User: The target is human spectrin beta chain, non-erythrocytic 5 (SPTBN5): TPTMEGSLEFKQHLLPGGRQPSSSSWDSCRGNLQGSSLSLFLDERMAAEKVASIALLDLTGARCERLRGRHGRKHTFSLRLTSGAEILFAAPSEEQAESWWRALGSTAA

The starting nanobody, numbered sequentially like the target, is: DVQLVESGGGLVQPGGSLRLSCAASGFRFSSYAMGWFRQAPGKEREFIGGISWRGGTTYYAVSEKGRFTISRDNSKNTLYLQMNSLRPEDTAVYYCAAKTGFVWELPTEYDYWGQGTLVTVSS

Predicted complex (target, then binder):
């Protein structure tokens, strides 16, 4: 049973090593947090079937920060990985953003 | 059976343009980040740039200085590389490659590779 799952938008803000992408825009996914891993799937059906995640993020040592509406979305948080990569997430509501932030923060510690 | 097949290489004059294609089959193309690499004789394989699953993120090697554009068409399972203002030092075999996860420049992170297409820039 996952610790947290739900619809998210995401944007790759920084690449490994803290490098900036040449362009980046928001994309959508279904997130599934289990153990120290966050899996991103194309949609709900893929997530339920656990088929071919588009990304698998190791949260060990990661830092999670609430952003409160930066980057063109309102209910946002960031996830900074030990690699230096940073992914921005947007949830459908403030309540869900806070839930994700709490869940990711407790996992990353 | 996974396949990545590059095409569009050939002989072109300096200052010219080429558009490379990479046709994918045997896997869920839309779930993979894609990269373009090249290898000139006697040199290590060099990252050119990459593009995320649905094209929301692109990243180019600094050496390309805006001459190359990566795009993808997931409805056709095809990756593209538009190369403009070509120079003799762009002569190389060009490879497309696929990885799970985010765009990155390290070749060892890529699961699938094409066989390459030769681009020769010479007058």
């Amino acid at each position: 049973t996952p610790t947290m799952e739900g619809s998210l938008e995401f944007k790759q803000h920084l690449l490994p090593g803290g490098r900036q992408p040449s362009s980046s825009s928001w994309d959508s996914c279904r997130g599934n947090l289990q153990g120290s891993s966050l899996s991103l799937f194309l949609d709900e059906r893929m997530a339920a079937e656990k088929v071919a995640s588009i990304a698998l993020l190791d949260l060990t040592g990661a830092r999670c920060e609430r952003l409160r509406g930066r980057h063109g979305r309102k209910h946002t948080f960031s996830l900074r990985l030990t690699s230096g990569a940073e992914i921005l997430f947007a949830a459908p509501s403030e309540e869900q953003a806070e839930s994700w932030w709490r869940a990711l923060g407790s996992t990353a510690a | 059976d996974v396949q990545l097949v590059e095409s569009g290489g050939g002989l072109v004059q300096p200052g010219g343009s080429l558009r490379l294609s990479c046709a994918a089959s045997g896997f869920r193309f839309s779930s993979y980040a894609m990269g373009w690499f090249r290898q000139a004789p006697g040199k290590e394989r060099e990252f050119i740039g990459g593009i995320s699953w649905r094209g929301g993120t692109t990243y180019y090697a600094v050496s390309e200085k805006g001459r190359f554009t990566i795009s993808r068409d997931n409805s056709k399972n095809t990756l593209y590389l538009q190369m403009n203002s070509l120079r003799p030092e762009d002569t190389a075999v060009y490879y497309c490659a696929a990885k799970t996860g985010f765009v990155w420049e390290l070749p060892t992170e890529y699961d699938y590779w094409g066989q390459g297409t030769l681009v020769t820039v010479s007058s």

Advisor: All structures and binding outcomes here are computed predictions, not measurements.

User: Compared with the starting template, does the G56N+F102S mutant have improved predicted binding?

Advisor: No, predicted binding declines sharply. The binder's F102, in CDR3, nestles among target F10, Q12, A55, L57 and I87, while serine offers only a hydrogen bond to Q12. The binder's hydrogen bonds to the backbone of target I54 and S28 also vanish. Binder N56 keeps the backbone pairing with target S25, so the missing ring is the likelier cause, though neither swap is isolated.

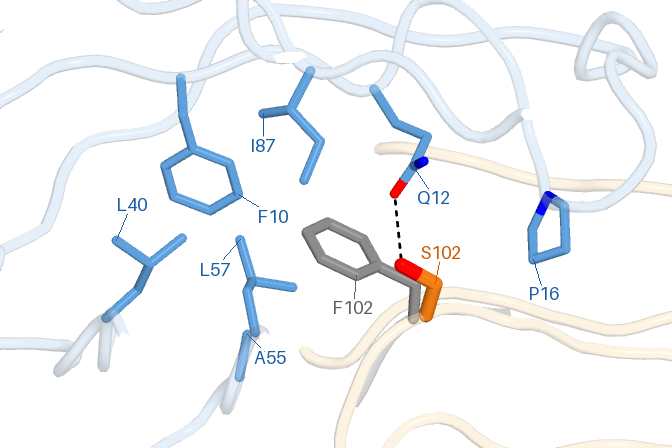
F102S is shown near target F10, Q12, A55, L57 and I87, with the old side chain gray, the new one orange and target residues blue. In every panel, a dashed line is a polar contact in that particular model; the text goes by what most predictions agree on, which may be fewer bonds.

User: Is modelled binding better after R54W+E105Q, or not?

Advisor: It's predicted to be far worse. In the template, binder R54 forms a salt bridge with target D27, and binder E105 forms one with target R19. Removing those complementary charges plausibly hurts, but the mutant cannot be placed reliably on the target, so its contacts are unknown.

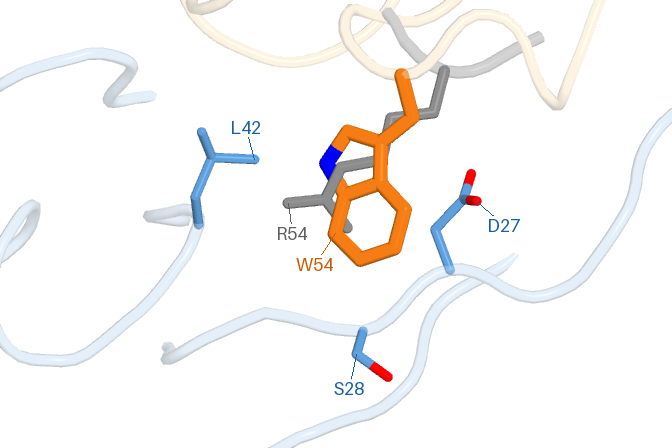
R54W is shown with target D27, S28 and L42.

User: Say R28T+S30R+V103T goes into the binder. Gain, loss, or no real change in expected binding?

Advisor: A large predicted gain, and this mutant becomes the template. Where binder S30 only grazes target L42, the longer R30 rests against it and forms a salt bridge with target D43, despite the positive target R45 nearby. Binder position 28 shifts from target M46 to A52, and binder T103 settles against target P16. Elsewhere, binder S31 and T100 pick up target A52 and I54, respectively. A closer fit across CDR1 and CDR3 may explain the gain, but no single swap can claim it.

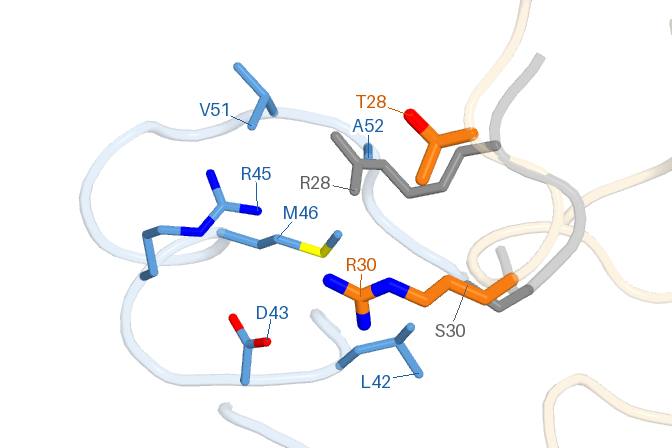
S30R and R28T are shown with target L42, D43, R45, M46 and A52.

User: Would M34V+T108S+E109D be a stronger or a weaker candidate?

Advisor: Neither; its predicted binding seems equivalent, and the template stays. None of these binder positions touches the target consistently, before or after the swaps.

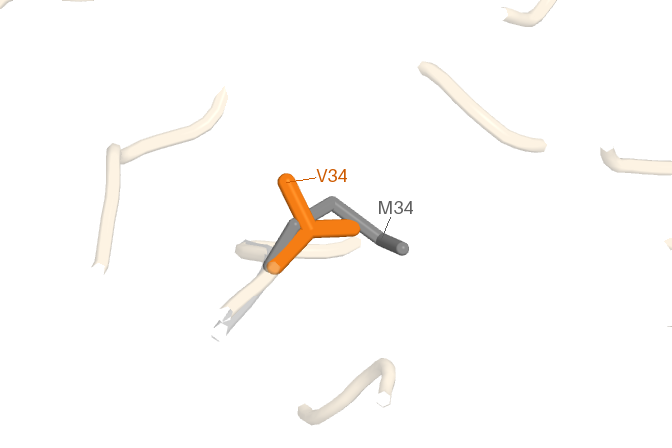
M34V is shown, with no target residue close enough to draw.

User: Is F102Q better, worse, or the same as the template?

Advisor: Far worse, by prediction. The binder's F102 ring lies against target F10, Q12, L40, A55, L57 and I87, and its backbone hydrogen-bonds to Q12. Glutamine trades all this for a hydrogen bond to the backbone of target L56. This lone swap suggests that a flexible polar side chain cannot replace a ring in such a hydrophobic pocket, which also fits the serine result.

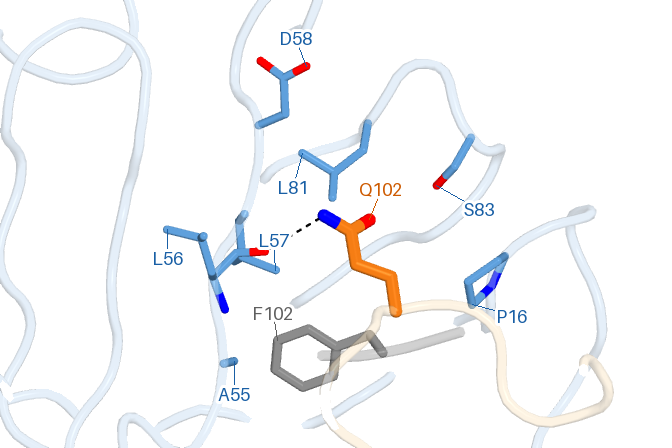
F102Q is shown with target residues including A55, L56 and L57.

User: Does S52A+E64V+T103S improve on the template?

Advisor: No, computed binding is on a par, so the swaps are dropped. Binder positions 52 and 64 make no lasting target contact in either form. Binder S103, a methyl group short of threonine, only brushes target P16, while binder W104 gains contact with target L15.

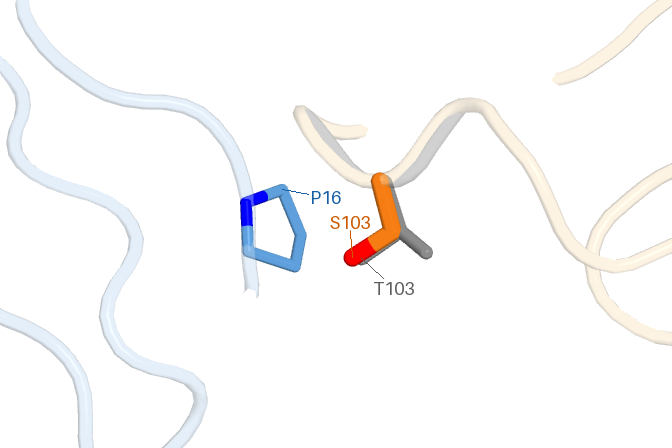
T103S is shown beside target P16.

User: Is predicted binding better after S52A alone, or not?

Advisor: Not better; it is predicted to be essentially unchanged. Neither serine nor alanine engages the target steadily, so the hydroxyl appears dispensable. Binder W104 again meets target L15 without evident benefit, and the template keeps S52.

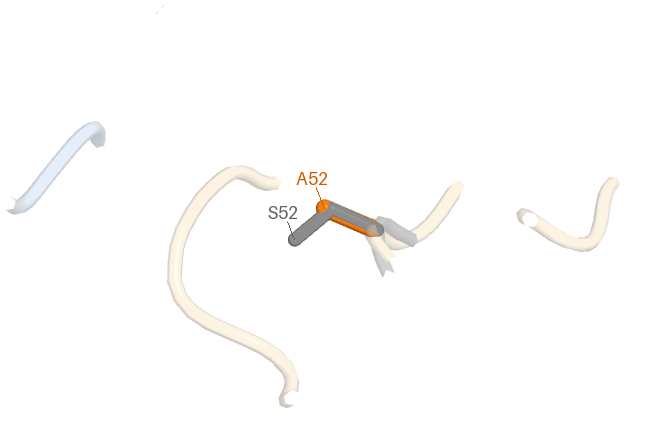
S52A is shown, with no target residue within drawing range.

User: Suppose the binder carries T28I+E64V. Gain, loss, or no real change?

Advisor: A slight gain in predicted binding, and both swaps enter the template. Binder T28 sits against target A52, whereas I28 only skims target M46 and A52. Framework position 64 of the binder still has no stable partner. These contacts don't explain the improvement.

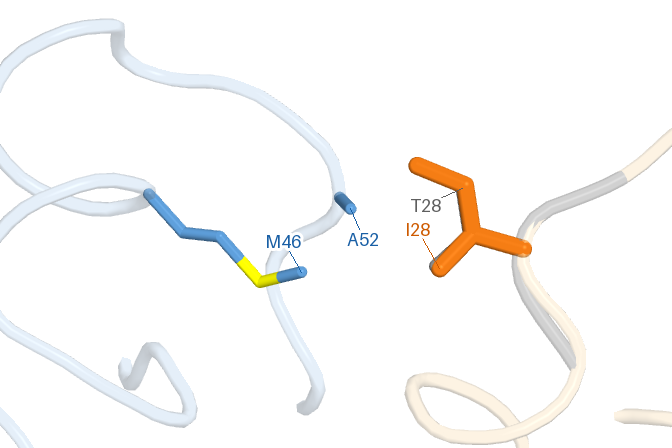
T28I is shown with target M46 and A52.

User: Would W53F+Y59H+T100L make a stronger or a weaker candidate?

Advisor: Slightly weaker, the predictions suggest, so the template stands. Binder F53 keeps tryptophan's contacts with target F10 and I54 and adds D27 and L42. Binder L100, like threonine, leans on target I54. Binder H59 still touches target L15 but lacks tyrosine's hydrogen bond to target R19. Hydrogen bonds from binder S31 to target A52 and from the binder's T58 side chain to target S23 also go. Those polar losses may outweigh the added contacts, though the swaps' effects cannot be separated.

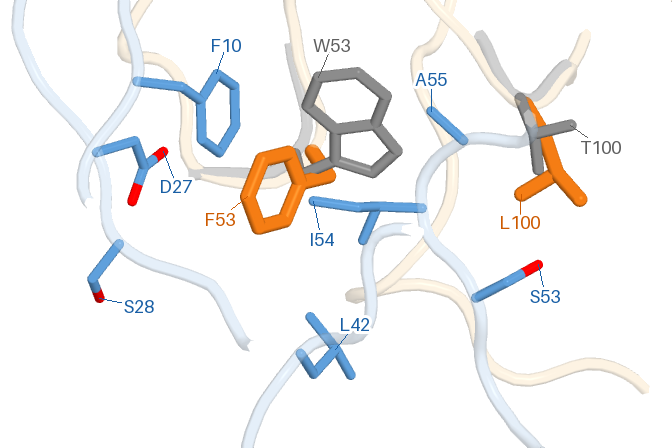
W53F and T100L are shown with target F10, D27, L42 and I54.

User: Is M34V+E109D better, worse, or the same as the template?

Advisor: About the same in modelled binding, so it isn't kept. Neither position holds a target contact in either version. Elsewhere, binder R30 reaches target M46 and binder R54 lies against target L42, while binder T57 loses its hydrogen bond to target S24.

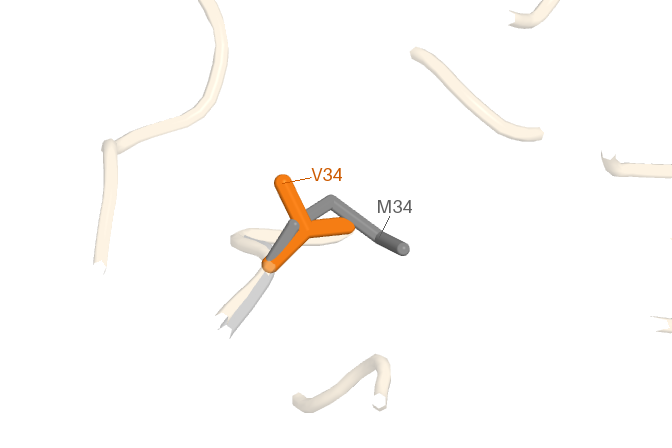
M34V is shown, with no target residue near enough to include.

User: Does E109D by itself improve on the template?

Advisor: No, expected binding stays level. The swap shortens an acidic side chain that has no regular partner on the target. Binder R54 loses its hydrogen bond to the backbone of target L42, apparently at little cost. The template is unchanged.

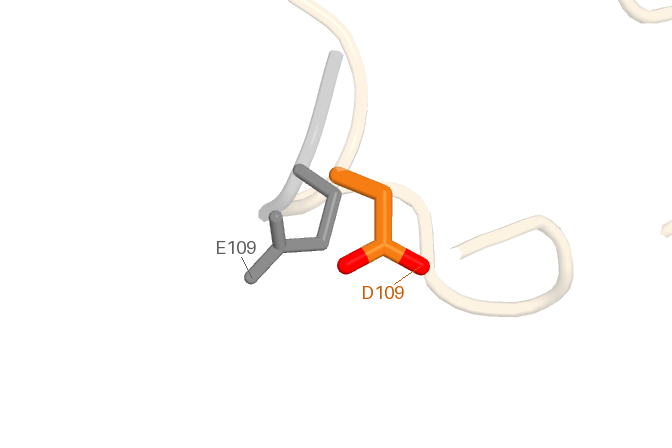
E109D is shown, with the target too distant to draw.

User: On the current template, is computed binding better after M34V+T108S+E109D, or not?

Advisor: Slightly better, yes, and on that prediction it becomes the template. Old and new residues alike lack persistent target contacts, so the interface offers no explanation. The same trio is neutral before T28I+E64V is added, so this small benefit may depend on the surrounding sequence or reflect variation between predictions.

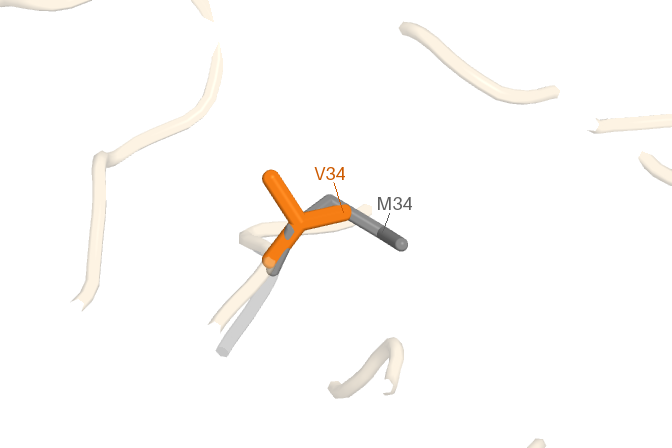
M34V is shown, with no target residue close enough to appear.

User: Say R30N is introduced. Gain, loss, or no real change?

Advisor: A slight loss of predicted binding, so arginine stays. Binder R30 lies against target L42, which asparagine hardly reaches, much like the original serine. The earlier salt bridge with target D43 is not a steady feature of this template, so side-chain reach may matter more here than charge.

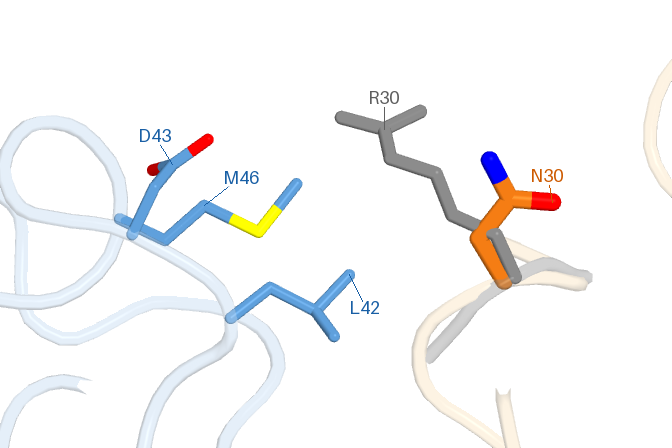
R30N is shown with target L42, D43 and M46.

User: Would G56Y be a stronger or a weaker candidate?

Advisor: Neither; modelled binding seems equivalent, and glycine stays. Binder Y56 preserves glycine's backbone hydrogen bonds to target S25 and adds contact with target D27, while binder T58 loses its side-chain hydrogen bond to target S23. Position 56 seems to work through its backbone, leaving room for a ring without rewarding it.

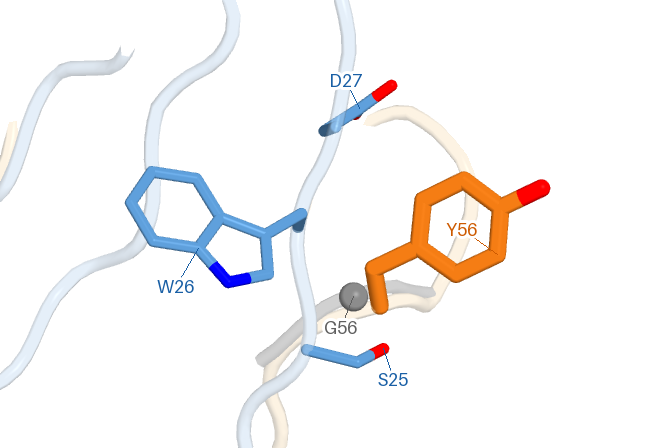
G56Y is shown with target S25, W26 and D27.

User: Which design comes out best overall?

Advisor: The nanobody with R28I+S30R+M34V+E64V+V103T+T108S+E109D, which has a confidently modelled interface and is predicted to bind far better than the start: DVQLVESGGGLVQPGGSLRLSCAASGFIFRSYAVGWFRQAPGKEREFIGGISWRGGTTYYAVSVKGRFTISRDNSKNTLYLQMNSLRPEDTAVYYCAAKTGFTWELPSDYDYWGQGTLVTVSS

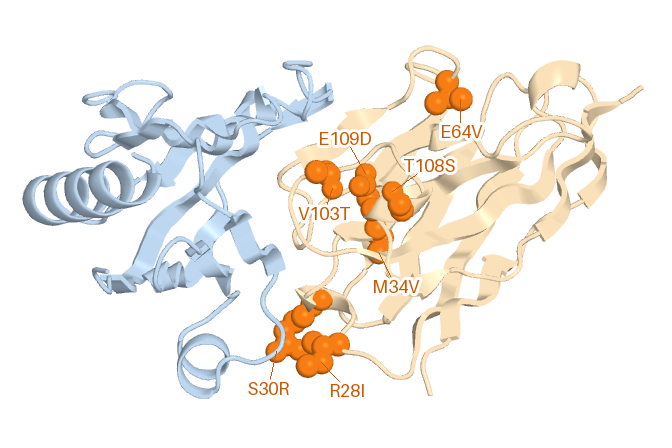
The whole final complex is shown with the target pale blue, the binder pale orange and side chains that differ from the start as orange spheres.

User: What does this target want from a binder?

Advisor: Most clearly, the predictions favor a hydrophobic ring at binder position 102, filling the pocket lined by target F10, L40, A55, L57 and I87. They also favor positive binder R54 opposite target D27 and negative binder E105 opposite target R19, although these are only changed together.

In the modelled interface, the backbones of binder G56 and T58 pair with target S22, S23 and S25, and that of binder G101 pairs with target I54. More modestly, the predictions prefer a long binder side chain such as R30 against target L42. Grouped swaps tentatively support keeping binder W53 against target F10 and I54, and binder Y59 hydrogen-bonded to target R19.

The changes they argue against most are a polar residue at binder position 102 and the joint loss of the charges at 54 and 105. Swaps at positions without target contacts bring slight predicted gains at most.